# A minibinder against the molybdopterin synthase sulfur carrier subunit

An isoleucine on the C-terminal tail of the target, the molybdopterin synthase sulfur carrier subunit from Pseudomonadota, meets two helices of the starting minibinder at once. None of these binders has been made or assayed, so all structures and binding effects are predictions.

Target sequence: MFDSPVVSVHIPQALRSFAGGQHEIMASGDTVGEVLEAVGHEYPAIRSHLMSAEGDLQAGVAVFLGPRSIREMQGLATPIELAETLSIVPIGAV

Starting binder: SRRYRERLRRARTPEELAREILYLLEEHPEDVVELTEAFIEIIRERGFSPEEARNLIDQLDDILEFLYLVYGRRVERAIEVYREIRRRRRQ

Here is the predicted structure of the unmutated complex.
Amino acid sequence: MFDSPVVSVHIPQALRSFAGGQHEIMASGDTVGEVLEAVGHEYPAIRSHLMSAEGDLQAGVAVFLGPRSIREMQGLATPIELAETLSIVPIGAV
Amino acid sequence: SRRYRERLRRARTPEELAREILYLLEEHPEDVVELTEAFIEIIRERGFSPEEARNLIDQLDDILEFLYLVYGRRVERAIEVYREIRRRRRQ
């Protein structure tokens, strides 16, 4: 019944060319995983850098909801709350 | 600086080094200059390929941008100092 939250997704430098140079993309979803899949549907090259074919987060990517790593939360199942920024930080081969 | 170099030396791969610098910068955002200096020294010390070194520096830049988003003005001046130092070393 309720619409999914909309969040700002901060795009790291290496991936910006795949998103038309955008530093941030607005996307919606109830969880981090849903938001990243929404980004990936719109920008397939970003998806391949973020996620495996199985839908798992690539080992060379850290994702933060605000200041907190989702690894310290529920991973891709982490719920989204309004007014938060999701940051993608590459820390490996991207 | 000596303490941070010791911590960073424990990382065996470029990926481990990038993870460790992210962790240390999150823990000590006020120490951006000291940490970035240590990180660059470890990269030089290890003799990574030019491609590996460039990738590590690019990842550091993304980490610093993330820190700016989260911590704002707490880290802004320190990040500006780092960028000034890096620019001068390239020239």

That isoleucine is the target's I91. Nearby, its strands present the hydrophobic F64 and V89 and the more polar H10, T85 and S87. The binder covers this surface with helices 2 and 4. Every change is made in the binder, and each trial is compared with the template, meaning the best design so far.

## Trial 1: A18L

A18L, in helix 2, comes out behind in the prediction. Leucine rests on the target's I91 as alanine does, but the binder's L22 and Q59 stop packing against that residue. The larger side chain may crowd its neighbors in this template.

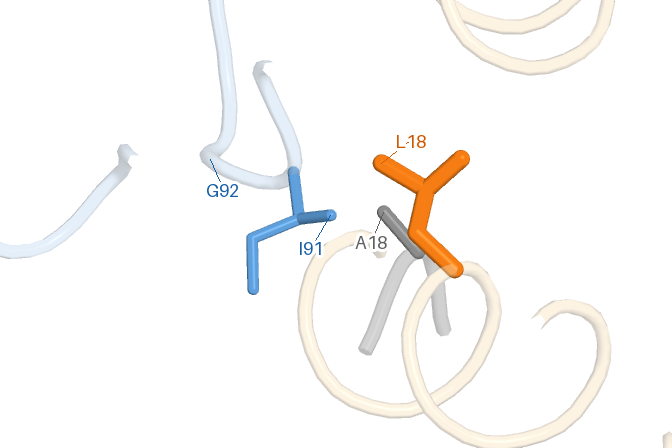
A18L beside target I91 and G92, with the old side chain gray, the new one orange and target residues blue. In every panel, a dashed line is a polar contact in that particular model; the text follows the consensus of the predictions, so the two can differ.

## Trial 2: L69H

With L69H in helix 4, the design falls far behind in the prediction. Both side chains lie against the target's H10, so the contacts do not explain the loss. A nonpolar side chain may suit that ring better than a second histidine.

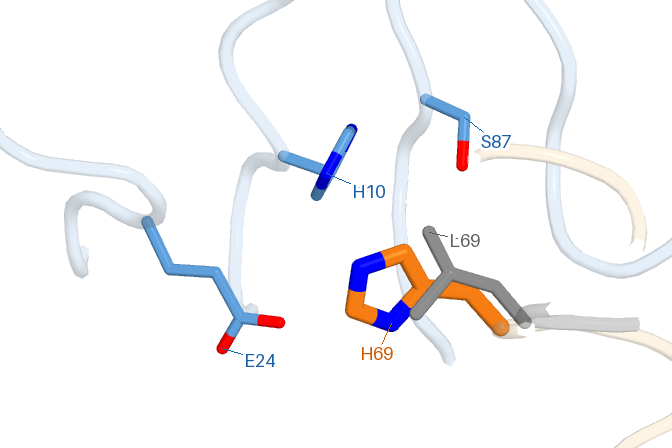
L69H with target H10, E24 and S87.

## Trial 3: L22F, D61A, E65R, V70L

Together, L22F, D61A, E65R and V70L come out far behind, and no reliable binding arrangement is predicted. In the template, binder L22 touches target F64 and I91, and binder E65 forms a salt bridge with target R16. Reversing that charge could cause repulsion, though no change is tested separately.

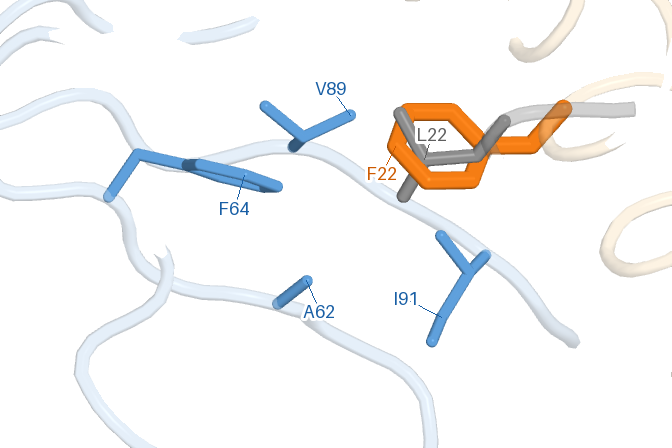
L22F among target A62, F64, V89 and I91.

## Trial 4: E15S, D61E, L69I, E76D

The prediction puts E15S, D61E, L69I and E76D behind the template. Binder E61 now leans on target Q13, and I69 reaches target T85 as well as H10, but binder E65 stops packing against H10. Position 15 still only grazes the target's tail, and 76 has no lasting contact. Added contacts do not guarantee a better design.

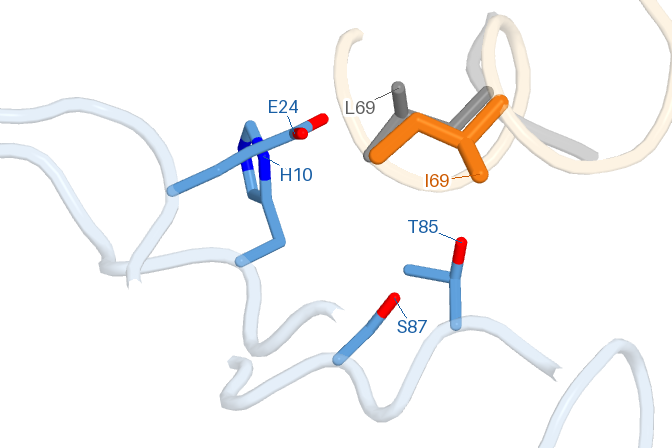
L69I with target H10, E24, T85 and S87.

## Trial 5: R19S, Q59G, D62Y, V70M

R19S, Q59G, D62Y and V70M land far behind in the prediction, without a dependable pose. The template's R19, Q59 and D62 hydrogen-bond to the target backbone at A59, G92 and Q13, respectively. Replacing them all plausibly removes these anchors, and glycine may also weaken helix 4.

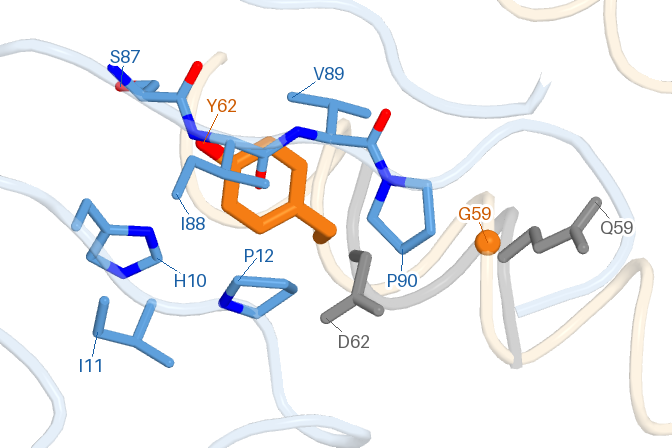
D62Y and Q59G laid onto the template's pose, near target H10, P12, V89 and P90.

## Trial 6: A18M, E26V, D61H, D62L

A design carrying A18M, E26V, D61H and D62L trails far behind in the prediction and cannot be placed with confidence. Leucine cannot reproduce the hydrogen bond from binder D62 to target Q13, and valine at 26 may fall short of target F64. Either could contribute.

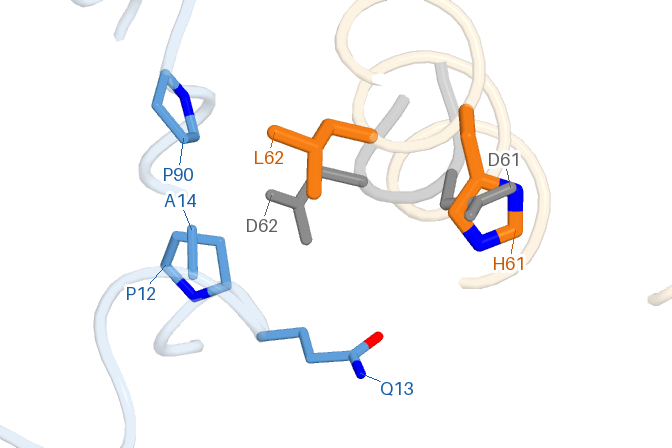
D62L and D61H beside target P12, Q13, A14 and P90.

## Trial 7: I63W

I63W alone comes out far behind in the prediction. The original isoleucine, on helix 4, only brushes the target's V89, yet the variant has no well-defined position on the target. There is probably too little room for tryptophan's double ring.

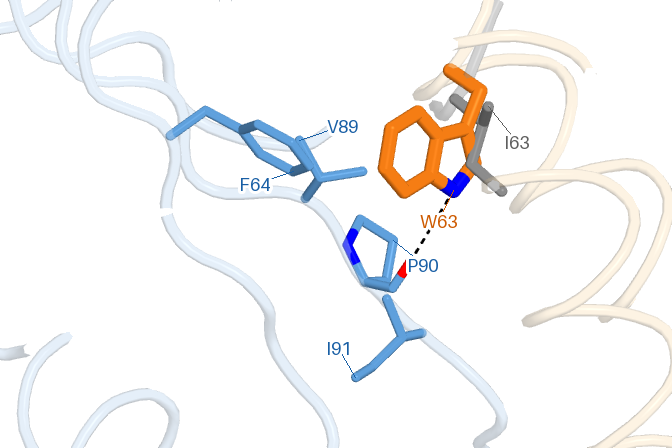
I63W near target F64, V89, P90 and I91.

## Trial 8: F66D

F66D finishes behind in the prediction. Phenylalanine covers the target's F64, S87 and V89, whereas aspartate meets P12 and V89 in a shifted pose. Binder L22 moves from target F64 to V61 and A62, binder E26 gains a hydrogen bond to target S69, and binder R19 lets go of target A59 and I91. The shift may partly compensate for the missing ring.

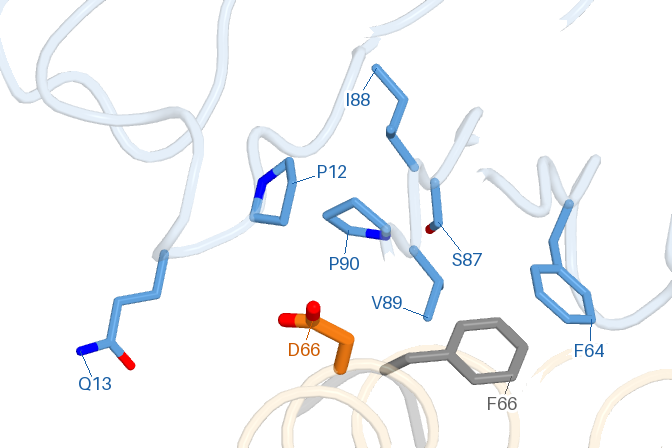
F66D with target P12, F64, S87 and V89.

## Trial 9: L22S, E26W, Q59I, E65Q

Combining L22S, E26W, Q59I and E65Q leaves the design far behind, with no trustworthy complex predicted. Serine offers little of the hydrophobic surface that L22 presents to target F64 and I91, and Q65 lacks the charge to pair with target R16. Both are plausible causes, but neither is isolated.

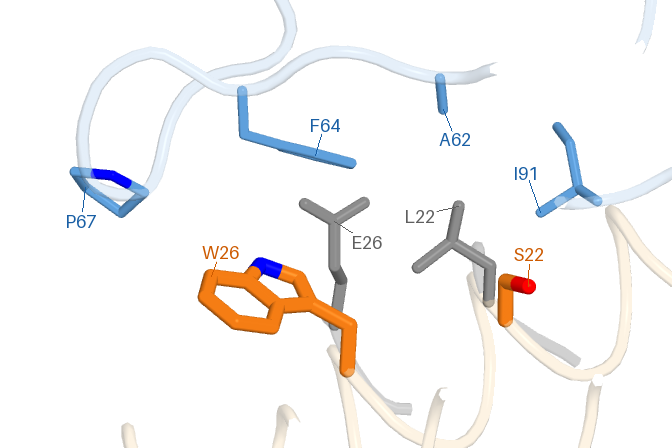
E26W and L22S laid onto the template's pose, by target A62, F64, P67 and I91.

## Trial 10: P50E, I57L, L60F, I85F

P50E, I57L, L60F and I85F come out far behind in the prediction. None of these positions in helices 4 and 5 holds a lasting target contact before or after, yet binder L22 and Q59 lose their packing on target I91. Altered packing within the binder may be passed along to the interface.

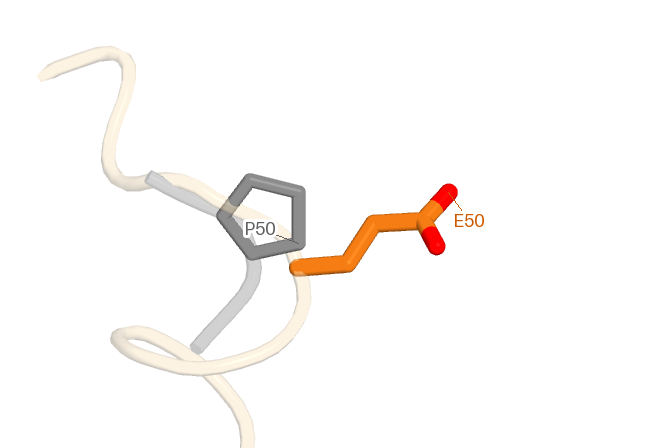
P50E, with no target residue close enough to draw.

## Trial 11: Q59R

Q59R, in helix 4, comes out ahead in the prediction and joins the template. Glutamine touches target I91 and hydrogen-bonds to the G92 backbone; arginine gives up that bond and lies along both P90 and I91. Its long side chain may cover the start of the tail better, even though binder L22 stops packing on target I91, and binder D62 on target Q13.

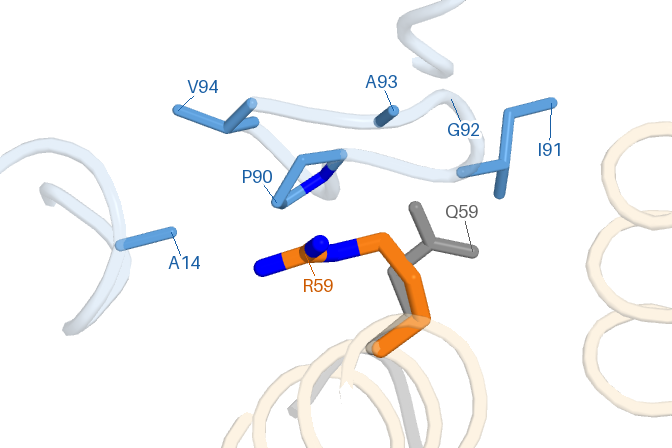
Q59R alongside target P90, I91, G92 and A93.

## Trial 12: F66M

The prediction places F66M far behind and finds no reliable pose. Methionine is hydrophobic but flexible, which suggests that the patch formed by target F64, S87 and V89 favors phenylalanine's flat, rigid shape.

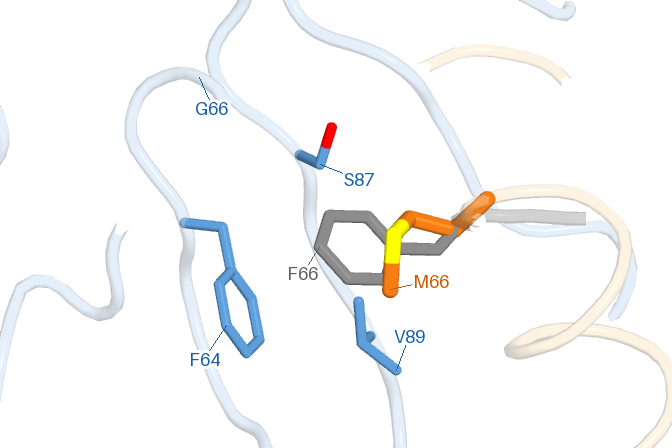
F66M laid onto the template's pose, with target F64, G66, S87 and V89.

## Trial 13: A18M, R19L, Y23D, D62N

With A18M, R19L, Y23D and D62N, the design drops far behind in the prediction. Binder M18 only grazes target I91, L19 loses arginine's hydrogen bond to target A59, and D23 scarcely reaches target R71, on which tyrosine rests. Binder N62 bonds to the target backbone at P90 instead of Q13. The disrupted hydrogen bonds may outweigh new tail contacts from binder R59 and I63.

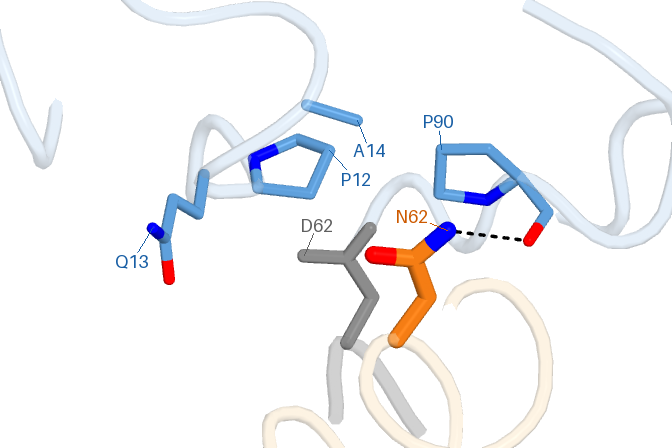
D62N beside target P12, Q13, A14 and P90.

## Trial 14: N55D

N55D ends up far behind in the prediction. Asparagine lightly touches target A93, while aspartate makes no steady contact. Binder R59 also leaves target P90 for G92 and the I91 backbone. One turn away on helix 4, the new negative charge may be redirecting that arginine.

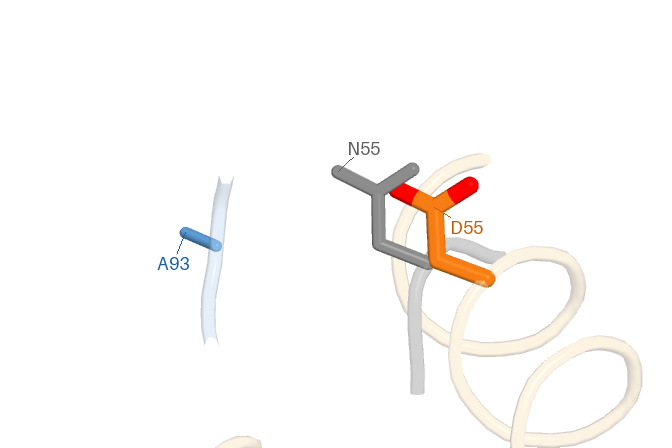
N55D near target A93.

## Trial 15: A18D, Y23E, D62M, E65D

The set A18D, Y23E, D62M and E65D comes out far behind, with no convincing placement predicted. Several causes are possible: D18 puts a charge beside the target's hydrophobic I91, M62 cannot keep the hydrogen bond to target Q13, and D65 has less reach toward target R16.

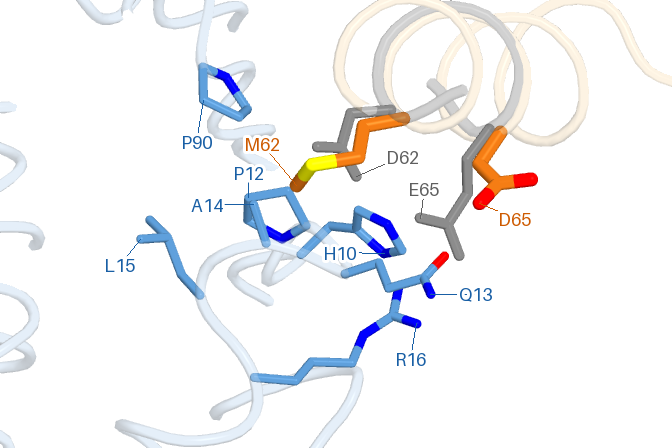
D62M and E65D laid onto the template's pose, near target H10, Q13, R16 and P90.

## Trial 16: F66I

F66I falls far behind in the prediction, and its pose is uncertain. Branched isoleucine presumably cannot span target F64, S87 and V89 as the ring does. Aspartate costs less, on the starting template, than either isoleucine or methionine does here, so hydrophobicity alone does not explain this position.

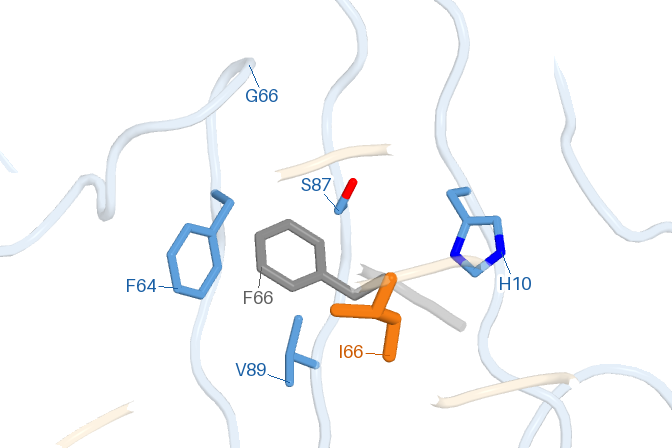
F66I with target H10, F64, S87 and V89.

## Trial 17: Y23E, E26M, L60F, I85F

Y23E, E26M, L60F and I85F come out about level in the prediction and are not kept. Binder E23 replaces tyrosine's packing on target R71 with a salt bridge, and binder R19 now packs there too. M26 touches target P67 as well as F64, while positions 60 and 85 remain without steady contacts. The changes may each matter little, or they may cancel.

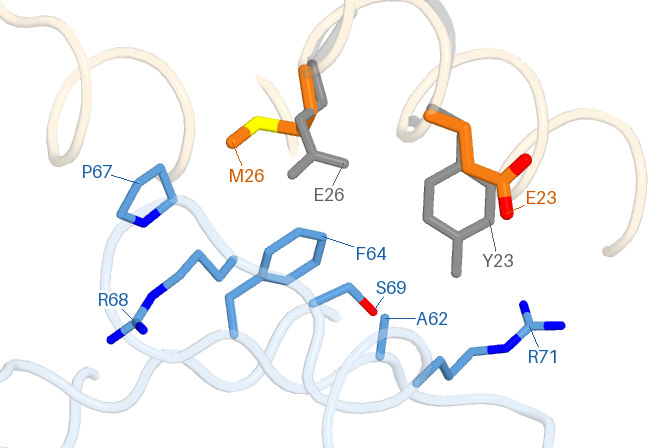
E26M and Y23E near target F64, P67 and R71.

## Trial 18: E15N

E15N, in helix 2, puts the design far behind in the prediction. Both side chains touch target G92, but binder R19 loses its hydrogen bond to target A59, while binder R59 and E65 gain bonds to target I91 and H10. These exchanges do not clearly account for so large a drop.

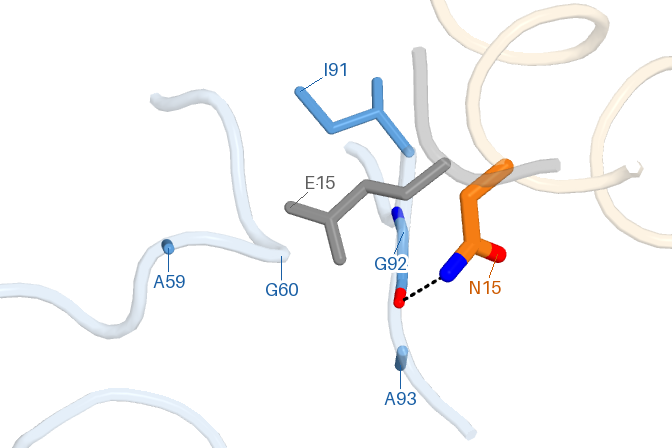
E15N with target A59, I91, G92 and A93.

## Trial 19: A18L, P50E, N55F, L69I

A18L, P50E, N55F and L69I come out ahead in the prediction, and all are kept. Binder F55 lies on target G92 and A93, where asparagine only brushes A93, and I69 adds target T85 to its H10 contact. L18 stays on target I91, and E50 has no steady contact.

Binder D62 regains packing on target Q13 and bonds to the A14 backbone, while binder E65 gains a hydrogen bond to target H10. Binder E15 and R59 release target G92 and I91, respectively. Broader coverage of the tail and strands may explain the gain, but no single change can take credit: A18L, P50E and L69I each also appear in a design that comes out behind.

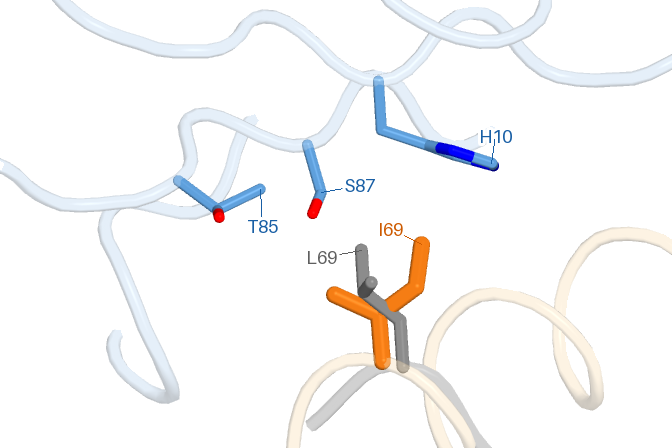
L69I beside target H10, T85 and S87.

## The resulting design

The best design overall comes from trial 19. It carries A18L, P50E, N55F, Q59R and L69I, comes out far ahead of the start in the prediction, and has a confidently modelled interface.

Final binder: SRRYRERLRRARTPEELLREILYLLEEHPEDVVELTEAFIEIIRERGFSEEEARFLIDRLDDILEFLYIVYGRRVERAIEVYREIRRRRRQ

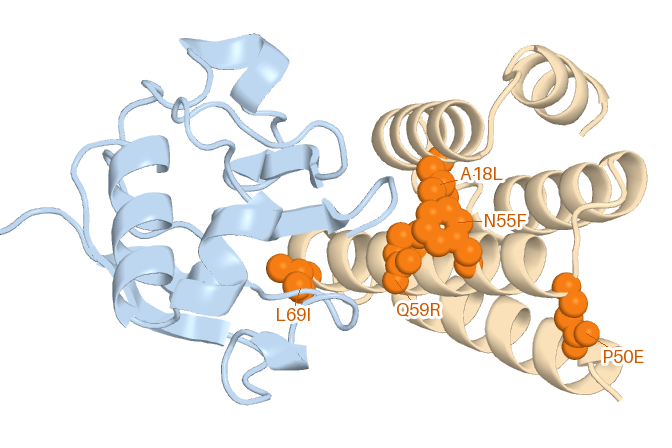
The final complex, with the target pale blue, the binder pale orange and side chains that differ from the start as orange spheres.

## What this target wants from a binder

Over the target's strands, the predictions favor phenylalanine at binder position 66, against F64, S87 and V89, with binder L22, E26 and V70 covering F64 and its surroundings. At position 69 they favor an aliphatic side chain over histidine, facing target H10.

Along the tail, the favored design sets binder L18 and R19 against target I91, arginine at 59 against P90, and phenylalanine at 55 over G92 and A93. Only Q59R is shown to help alone. On the polar side, it keeps two acids: binder D62 for the backbone of target Q13 and A14, and binder E65 for target H10 and R16. These are replaced only in combinations, so their individual importance is inferred.

The predictions disfavor aspartate, methionine or isoleucine at binder position 66, tryptophan at 63, aspartate at 55 and asparagine at 15. Changes away from the target also need care, since they can disturb the modelled packing around its I91.